The target was a viral PD(D/E)XK endonuclease domain-containing protein.

Target sequence: MTTNIIGCIAEYKFAVFAMERGLQVSFPLLNTSPYDCIVESKTGLYKIQIKSVKKTRKNNRVFLRHADGKSYKNKDVDFFAVYFERMNGFFIFRYADVKQSVKLDSKKYLKNFNNFALL

Starting antibody Fv, numbered sequentially along each chain: VH: QVQLVQSGAEVKKPGSSVKVSCKASGGSFSDYIWGWVRQAPGQGLEWVGSVIPEFGITNYARKFQGRVTITADKSSNIAYMELTSLRFEDTAVYYCARGRETSDDNLISFLGGGLEVWGQGTTVTVSS VL: QSALTQPPSASGSPGQSVTISCTGTYNDDEDYYFVSWYQQHAGKVPKLMIFEDSKRPSGVPDRFSGSKSGNTASLTVSGLQAEDEADYYCSSLIISRKITVFGGGTKLTVL

Backbone model:
């Protein structure tokens, strides 16, 4: 399966999970956007970058970087939403709270799992 | 050997509340899942919810959402379950139980280990 | 009602093997994950027999084995003994909500 299809599926899953929790989700018309979607919550409008980890993947460390390895800029991303297929849910990370990568299956991220209230 | 001792039996009227305690002794408290399971007379086991004291995270079964509050006091090693707006069908034995110890920093094993240590149960009877 | 279906009863003679099934009713927006099995003798608290589909806690005899294929988990009790007469419950984690559901239970009778 191509990375474009996997990314598209994760974006639709994010929208469904977010709307089930009362959030509004908007997608850019152009695929050149530095973020994947905008979420409107009670506290504001936030730029979301979406990543995914397939359940067949053995290494659960996710790099929160562009495909070319460059860092995202704080002006371009407010939150990362990482779909973890093995748990059928999203880890929500504020840009400022995370570094270059996260080990998704660490217990310290229990508070981030499906915690859309962070948005 | 961790031991779980629960508070004594309670008789309550419909519409009132009950708060059951579960004291852990002889072992660690904070870095475990603490589950609450009830069993009505002659019936099977039913999940109520859980708390993970280390993170202050609670999860409730949909049936109890809005009526249950599960808390933990790390200073005293006591977990609590409070159920409000009691109904006759809430008559049951309420168990607390602690999840299995995991040595790995692994979220999936932590959540999937089942409930290994059980309290003696607290009978809650709702009658008018 | 429970989303995990177990037969209400099962039986076997001493020395035989008995298998108890636990079948999940799949919810469109939730996946069942990690099956545990509990044994409960009359008037006693439950005891964890199997976790993570097939693993045994320390002290549980290897004649208790668990497996899972598709939506169906199985507990097999081999070399059946009189003390195995009890109620048996499966449970599964709904991982997206971090909650557990129980099956309705199976009364195992040793003939």
């Amino acid at each position: 399966m191509t990375t474009n299809i996997i990314g598209c599926i994760a974006e639709y899953k994010f929208a469904v999970f977010a709307m089930e929790r009362g959030l509004q989700v908007s997608f850019p018309l152009l695929n050149t956007s530095p973020y994947d979607c905008i979420v409107e919550s009670k506290t504001g409008l936030y730029k979301i970058q979406i990543k995914s980890v397939k359940k067949t993947r053995k290494n659960n460390r996710v790099f929160l970087r562009h495909a070319d390895g460059k860092s995202y800029k704080n002006k371009d991303v407010d939150f990362f939403a990482v779909y973890f297929e093995r748990m059928n849910g999203f880890f929500i990370f504020r840009y400022a709270d995370v570094k270059q990568s996260v080990k998704l299956d660490s217990k310290k991220y229990l508070k981030n799992f499906n915690n859309f209230a962070l948005l | 050997q961790v031991q779980l001792v629960q508070s004594g039996a309670e008789v309550k009227k419909p519409g009132s509340s009950v708060k059951v305690s579960c004291k852990a002794s002889g072992g660690s408290f904070s870095d475990y899942i603490w589950g609450w399971v009830r069993q009505a007379p002659g019936q099977g086991l039913e999940w109520v919810g859980s708390v993970i004291p280390e993170f202050g995270i609670t999860n409730y079964a949909r049936k109890f959402q809005g009526r249950v509050t599960i808390t933990a006091d790390k200073s005293s090693n006591i977990a609590y379950m409070e159920l409000t707006s009691l109904r006759f069908e809430d008559t049951a034995v309420y168990y607390c139980a602690r999840g299995r110890e995991t040595s790995d920093d692994n979220l999936i094993s932590f959540l999937g280990g089942g409930l290994e240590v059980w309290g003696q149960g607290t009978t809650v009877t709702v009658s008018s | 009602q429970s989303a995990l279906t177990q037969p209400p009863s099962a039986s076997g003679s001493p020395g035989q093997s008995v298998t108890i099934s636990c079948t999940g009713t799949y919810n469109d927006d939730e996946d069942y994950y990690f099956v545990s099995w509990y044994q409960q003798h009359a008037g006693k608290v439950p005891k964890l027999m199997i976790f993570e589909d097939s693993k045994r806690p320390s002290g549980v005899p290897d004649r208790f084995s668990g497996s899972k294929s598709g939506n169906t988990a199985s507990l097999t009790v081999s070399g059946l003994q009189a003390e195995d007469e009890a109620d048996y419950y499966c449970s599964s984690l709904i991982i997206s909500r971090k909650i557990t559901v129980f099956g309705g239970g199976t009364k195992l009778t040793v003939l």

Each effect was judged from a predicted complex, so structures and outcomes alike were computed, not measured.

## Round 1

Heavy-chain Asp104Gln and Phe110Leu changed CDR-H3, where Asp104 had grazed target Lys107 and Phe110 had packed against it. With both substitutions, binding was expected to fall sharply relative to the parent sequence, the best design so far. No reliable pose emerged. Losing a negative charge or an aromatic face near the lysine could have been responsible.

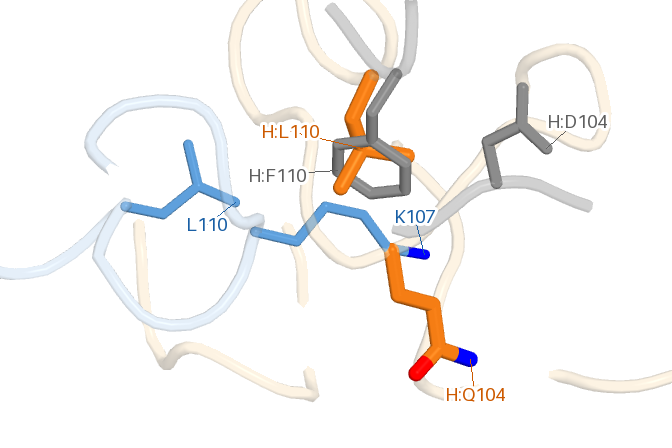
Heavy-chain Asp104Gln and Phe110Leu are laid onto the parent pose near target Lys107 and Leu110, with old side chains gray, new ones orange and target residues blue. These views use one predicted model apiece and draw its polar contacts as dashes; the text follows the consensus of the predictions, so the two can differ.

## Round 2

Heavy-chain Phe55Gly and Ile57Val altered CDR-H2. Both original residues had rested on target Leu110, and Ile57 also on target Lys111. The pair appeared to impair predicted binding, and the variant's placement was uncertain. Both substitutions removed hydrophobic bulk, probably leaving this target helix less well covered.

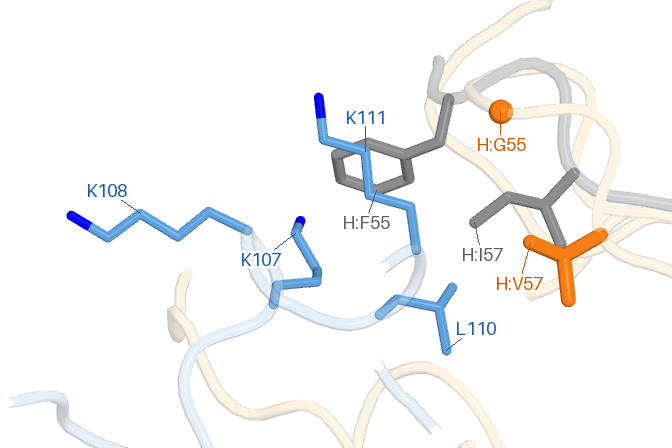
Heavy-chain Phe55Gly and Ile57Val are shown with target Lys107, Lys108, Leu110 and Lys111.

## Round 3

Heavy-chain Asp104Tyr replaced the acid at the fringe of target Lys107, while heavy-chain Ile108Val shortened a side chain lying against target Met87. Benchmarked against the parent sequence, the variant ranked far lower for predicted binding. It had no dependable pose. Lost charge, added bulk and thinner cover over the methionine were all possible causes.

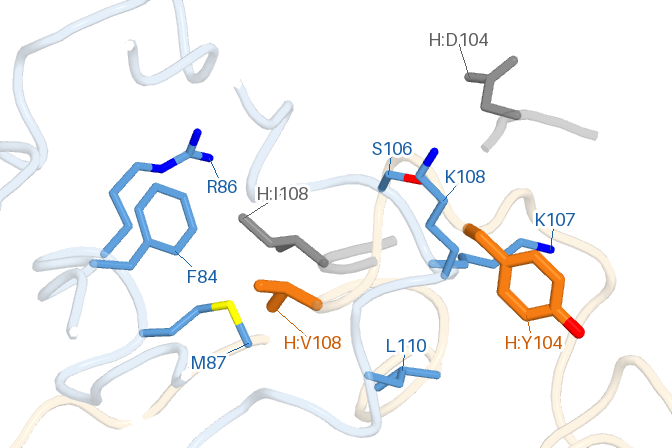
Heavy-chain Asp104Tyr and Ile108Val are laid onto the parent pose near target Phe84, Met87 and Lys107.

## Round 4

Heavy-chain Thr102Asp came with heavy-chain Leu107Asn. Thr102 had only brushed target Lys107, whereas Leu107 had nestled among target Met87, Phe91, Asp105, Lys107 and Leu110, forming a backbone-to-backbone hydrogen bond with that aspartate. Binding was expected to decrease greatly, and the complex could not be modelled with confidence. Burying a polar amide in a largely hydrophobic pocket was a plausible cause, although neither substitution was tested alone.

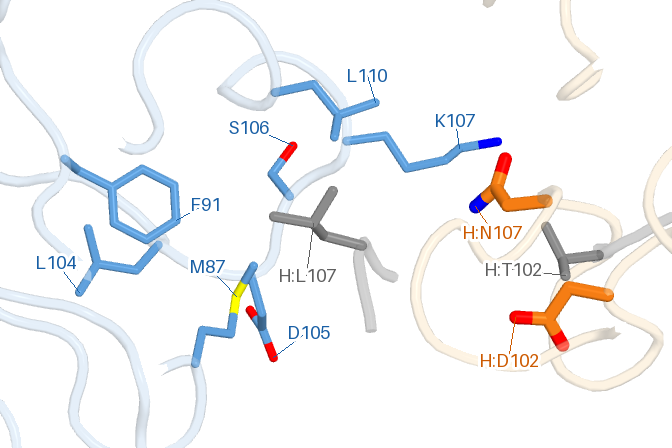
Heavy-chain Thr102Asp and Leu107Asn are laid onto the parent pose near target Met87, Phe91, Lys107 and Leu110.

## Round 5

Light-chain Ser96Asp changed a CDR-L3 residue that had made a backbone hydrogen bond to target Asn114. It appeared to have little effect on predicted binding and was not kept. The aspartate held no lasting contact. Elsewhere, heavy-chain Phe55 shifted from target Leu110 to Lys107, and heavy-chain Asp105 gained a backbone hydrogen bond to target Lys103, perhaps offsetting the loss.

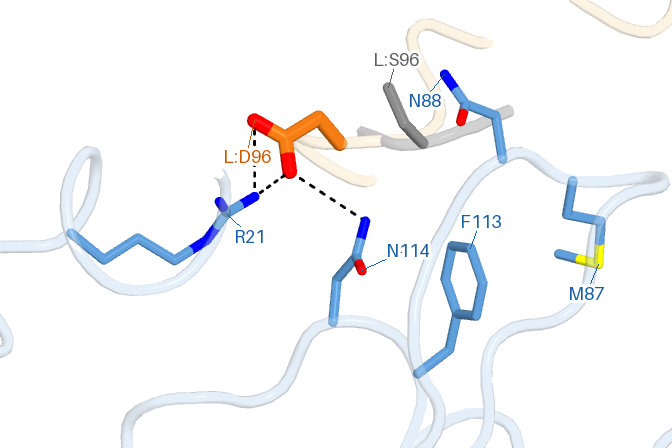
Light-chain Ser96Asp is shown with target Met87, Asn88, Phe113 and Asn114.

## Round 6

Heavy-chain Leu111Gln and light-chain Ile95Pro replaced residues that had packed against target Leu110 and Met87, respectively. Compared with the parent sequence, the variant ranked much lower for computed binding. No trustworthy pose was found. Glutamine made one hydrophobic contact polar, and proline may have distorted CDR-L3 at the other, so either could have done the damage.

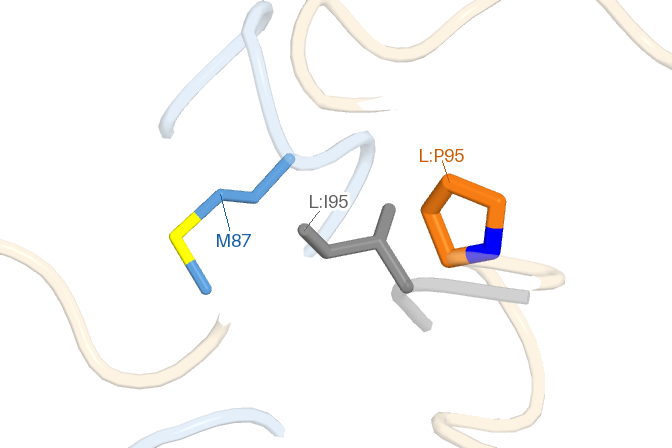
Light-chain Ile95Pro is laid onto the parent pose beside target Met87.

## Round 7

Light-chain Asp31Gln neutralized a CDR-L1 residue that had lightly touched target Asn88. Binding was expected to stay about level, and the parent sequence was retained. The glutamine only skimmed target Met87 and Asn88, suggesting a peripheral position where the charge mattered little.

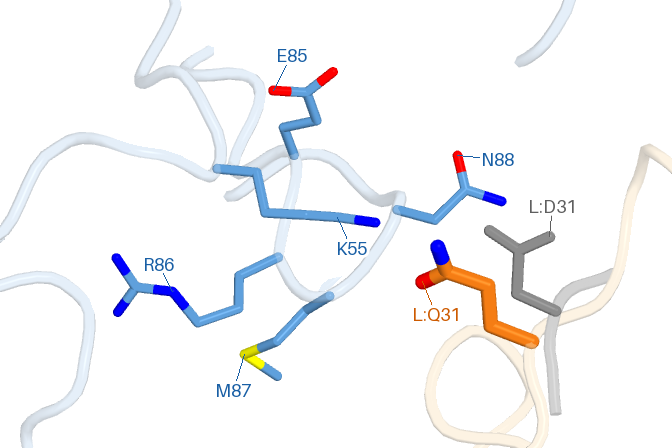
Light-chain Asp31Gln is shown with target Arg86, Met87 and Asn88.

## Round 8

Heavy-chain Asp104Glu lengthened the acid that had grazed target Lys107. It appeared to improve predicted binding, and the variant became the parent sequence. The glutamate still made only marginal contact with that lysine, so the contacts did not explain the gain. A longer reach may have placed the negative charge more favorably near the lysine-rich helix.

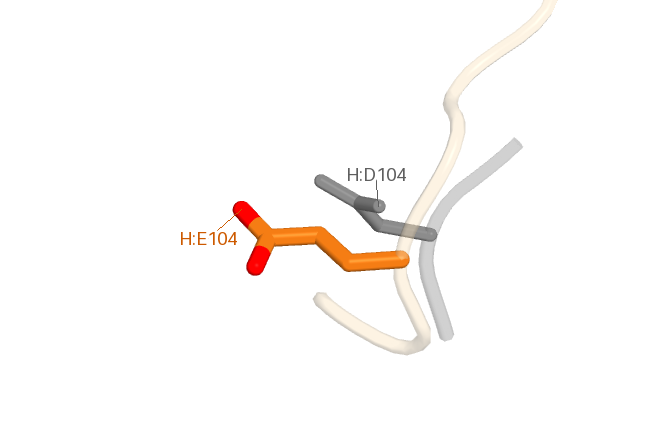
Heavy-chain Asp104Glu is shown with no target residue close enough to be drawn.

## Round 9

Heavy-chain Asp105Trp and Asn106Tyr put aromatic rings into CDR-H3. Heavy-chain Asp105 had packed against target Ser106 and hydrogen-bonded to it, to target Lys103 and to the backbone of target Lys107. Heavy-chain Asn106 had hydrogen-bonded to the target's own Asp105. The variant ranked far below the parent sequence for predicted binding and lacked a credible pose. Large rings probably could not reproduce this close polar network.

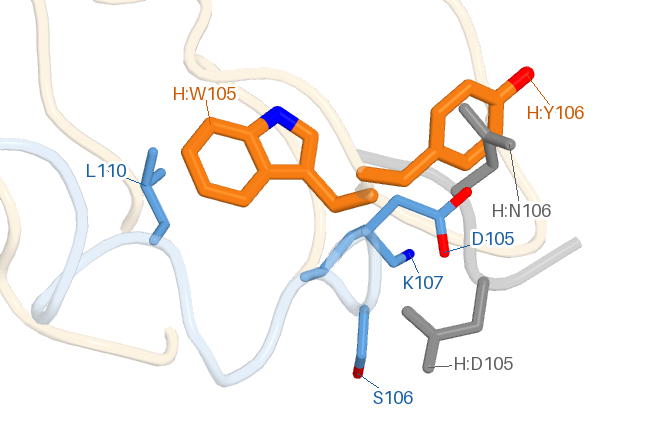
Heavy-chain Asp105Trp and Asn106Tyr are laid onto the parent pose near target Asp105, Ser106 and Lys107.

## Round 10

Heavy-chain Leu107Ile reshaped the residue in the pocket lined by target Met87, Phe91 and Leu110. Light-chain Lys98Ile replaced a lysine that had leaned on target Phe113 and hydrogen-bonded to its backbone. Together they were expected to increase binding, and both were carried forward.

Heavy-chain Ile107 kept the leucine's contacts and added packing against target Ser106, while light-chain Ile98 only brushed target Leu110 and Phe113. A snugger fit in the pocket may have helped, but the two contributions could not be separated.

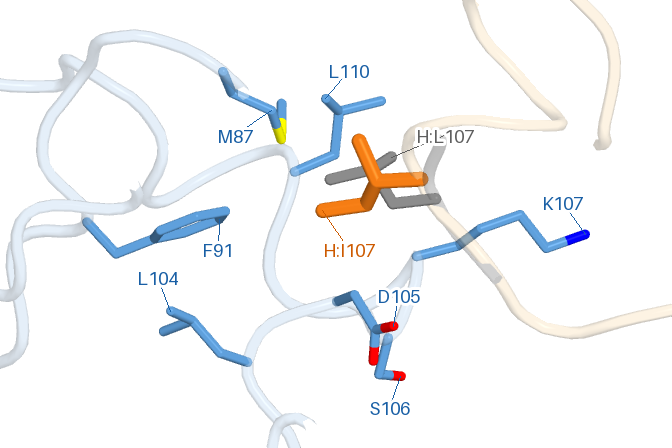
Heavy-chain Leu107Ile is shown with target Met87, Phe91, Ser106 and Leu110.

## Round 11

Heavy-chain Ile107Tyr, made alone, replaced the isoleucine seated among target Met87, Phe91 and Leu110. It appeared to impair predicted binding severely, leaving no well-defined pose. The pocket had accepted leucine and isoleucine, so a long, rigid ring ending in a hydroxyl was probably too large or too polar.

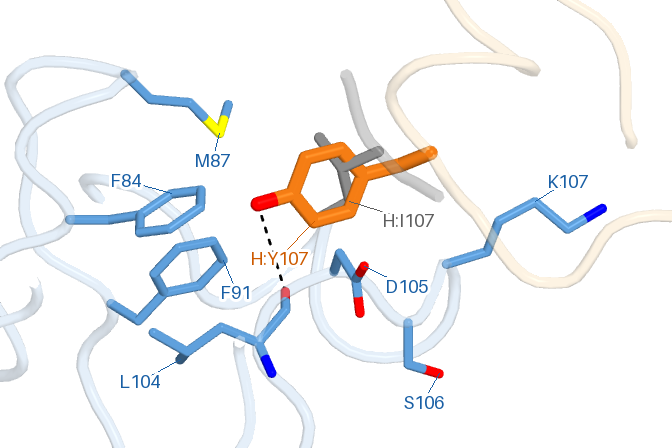
Heavy-chain Ile107Tyr is shown with target Phe84, Met87, Phe91 and Lys107.

## Round 12

Heavy-chain Asp105Glu extended the acid bonded to target Lys103, Ser106 and Lys107. Light-chain Asp29Glu extended one that had sat near the like charge of target Glu20. Set against the parent sequence, the variant ranked lower for predicted binding.

Heavy-chain Glu105 made only a backbone-to-backbone hydrogen bond with target Lys107, and heavy-chain Ile108 lost contact with target Phe84. Light-chain Glu29 grazed target Asn88. Although not isolated, the heavy-chain substitution suggested that this network needed aspartate's length as well as its charge.

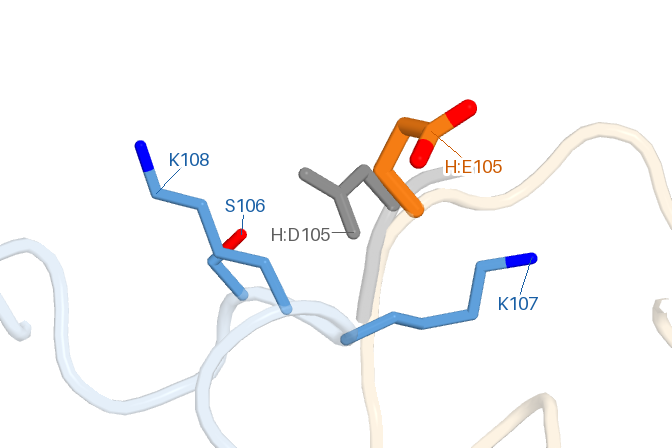
Heavy-chain Asp105Glu is shown with target Ser106, Lys107 and Lys108.

## Round 13

Light-chain Glu30Tyr changed a residue with no persistent target contact, and light-chain Ser96Asn changed the one hydrogen-bonded to target Asn114. Binding was expected to rise, and this variant became the parent sequence.

Light-chain Asn96 kept the backbone hydrogen bond and added packing against target Asn88, while light-chain Tyr30 still had no stable contact. A neutral amide may have suited this spot better than the aspartate of round 5, though an indirect effect of the tyrosine remained possible.

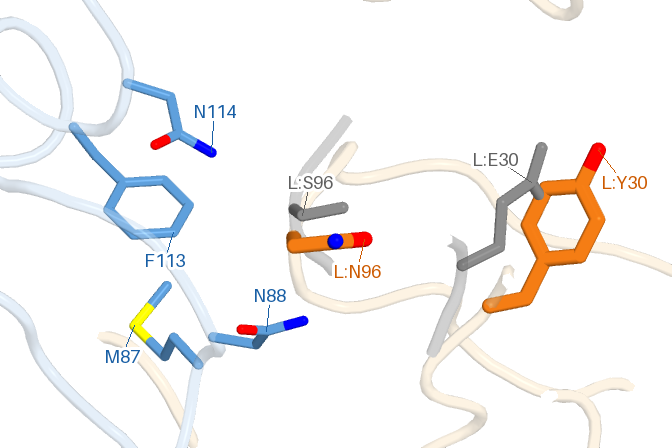
Light-chain Glu30Tyr and Ser96Asn are shown with target Met87, Asn88, Phe113 and Asn114.

## Round 14

Light-chain Asp31Glu lengthened a residue that by now hydrogen-bonded to target Asn88. It appeared to leave predicted binding essentially unchanged and was not adopted. The glutamate formed a salt bridge with target Lys55 instead, apparently trading one polar contact for another of similar worth. As in round 7, the position proved tolerant.

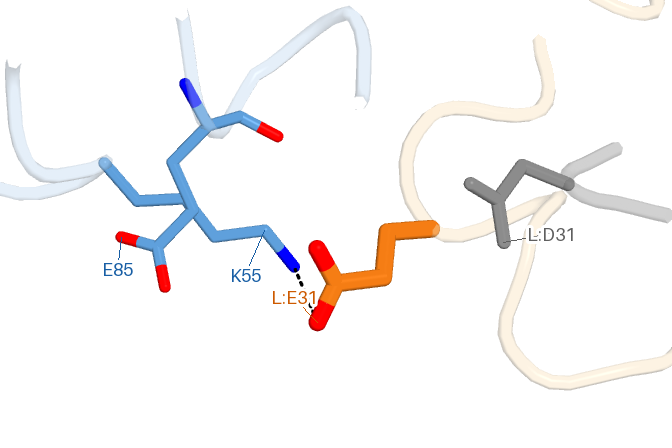
Light-chain Asp31Glu is shown near target Lys55 and Glu85, with the old binder laid onto the new pose.

## Round 15

Heavy-chain Glu104Ser and Asp105Met replaced neighboring acids, the first at the edge of target Lys107 and the second bonded to target Lys103, Ser106 and Lys107. Relative to the parent sequence, the variant ranked far lower for modelled binding.

Heavy-chain Ser104 still grazed the lysine, but heavy-chain Met105 made only a backbone-to-backbone hydrogen bond with it. Losing the aspartate's network, along with negative charge beside a basic helix, was the likely reason.

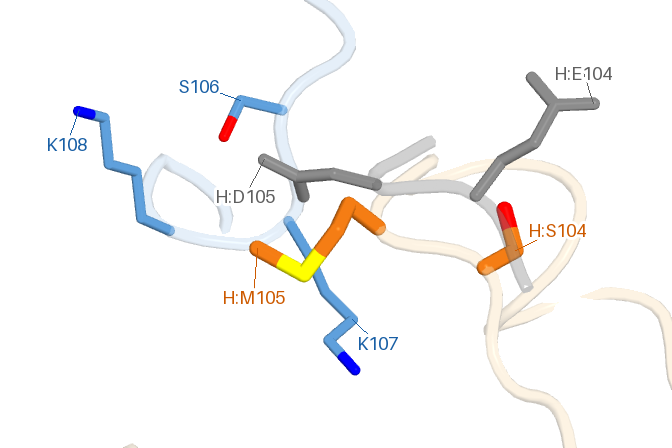
Heavy-chain Glu104Ser and Asp105Met are shown with target Ser106, Lys107 and Lys108.

## Round 16

Heavy-chain Asp105Glu and Ile107Tyr together changed the acid bonded to target Ser106 and the residue filling the pocket by target Phe91. Binding was expected to drop steeply, and no convincing pose remained. The tyrosine alone had produced a large predicted loss in round 11, and the longer acid evidently did not rescue it.

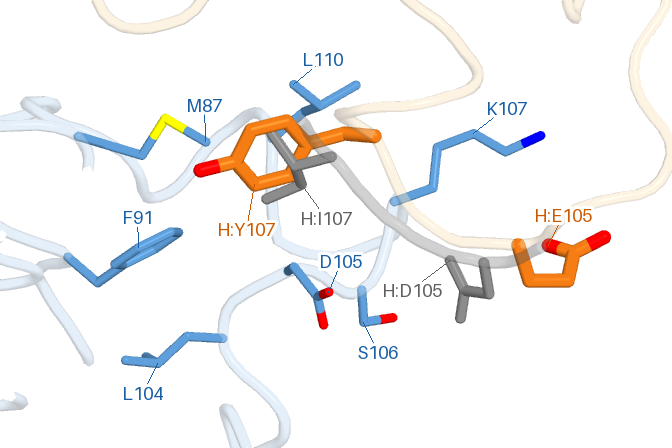
Heavy-chain Asp105Glu and Ile107Tyr are shown with target Met87, Phe91, Ser106 and Lys107.

## Round 17

Heavy-chain Asn106His replaced the residue hydrogen-bonded to target Asp105, and light-chain Tyr33Arg replaced one that had lightly touched target Arg86. The pair appeared to weaken predicted binding greatly.

Heavy-chain His106 lay against the aspartate without the hydrogen bond, and light-chain Arg33 held no steady contact. The missing bond, repulsion between the arginines, or both could have accounted for the loss.

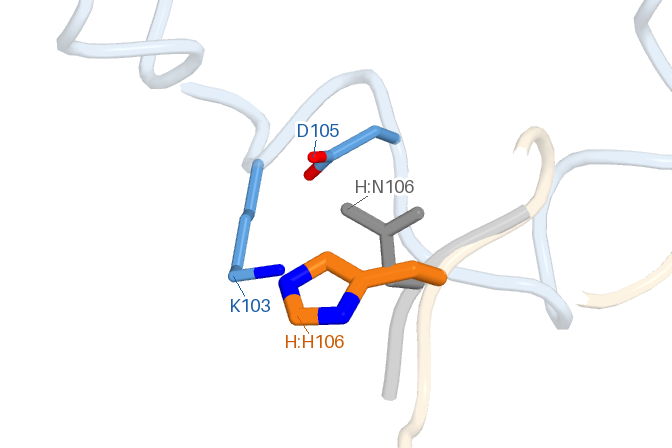
Heavy-chain Asn106His is shown with target Lys103 and Asp105.

## What the predictions favored

The best design came from round 13 and carried heavy-chain Asp104Glu and Leu107Ile with light-chain Glu30Tyr, Ser96Asn and Lys98Ile. It ranked far above the starting antibody for predicted binding, with moderate confidence in its interface.

Final sequence: VH: QVQLVQSGAEVKKPGSSVKVSCKASGGSFSDYIWGWVRQAPGQGLEWVGSVIPEFGITNYARKFQGRVTITADKSSNIAYMELTSLRFEDTAVYYCARGRETSEDNIISFLGGGLEVWGQGTTVTVSS VL: QSALTQPPSASGSPGQSVTISCTGTYNDDYDYYFVSWYQQHAGKVPKLMIFEDSKRPSGVPDRFSGSKSGNTASLTVSGLQAEDEADYYCSSLIINRIITVFGGGTKLTVL

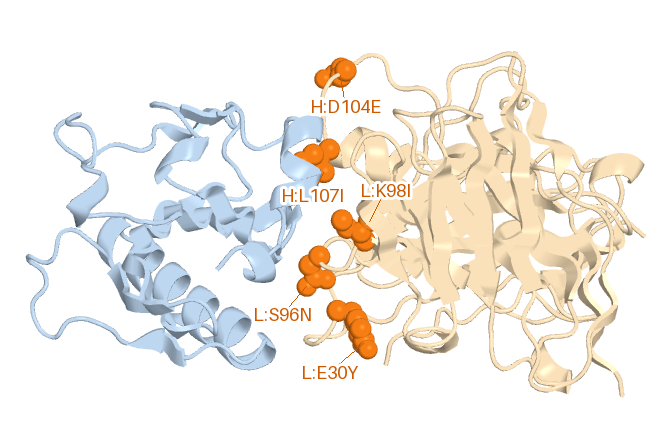
The whole final complex is shown with the target pale blue, the binder pale orange and side chains that differ from the start as orange spheres.

The predictions favored a branched aliphatic residue at heavy-chain position 107, filling the pocket formed by target Met87, Phe91 and Leu110. Around it, heavy-chain Ile108 and light-chain Ile95 covered target Met87, while heavy-chain Phe55, Ile57, Phe110 and Leu111 covered target Leu110. Variants that shrank these side chains or made them polar fared worse, though always with paired substitutions.

The adjoining target loop and lysine-rich helix favored short polar residues and negative charge. Heavy-chain Asp105 and Asn106 supplied the hydrogen bonds, heavy-chain Asp31 formed a salt bridge with target Lys107, and glutamate did best at heavy-chain position 104. At the rim, the best design placed light-chain Asn96 against target Asn88 and Asn114, while light-chain position 31 accepted aspartate, glutamate or glutamine.

The predictions argued most directly against tyrosine in the pocket. They also cautioned against removing the acids at heavy-chain positions 104 and 105, or putting longer or bulkier side chains at heavy-chain positions 105 and 106.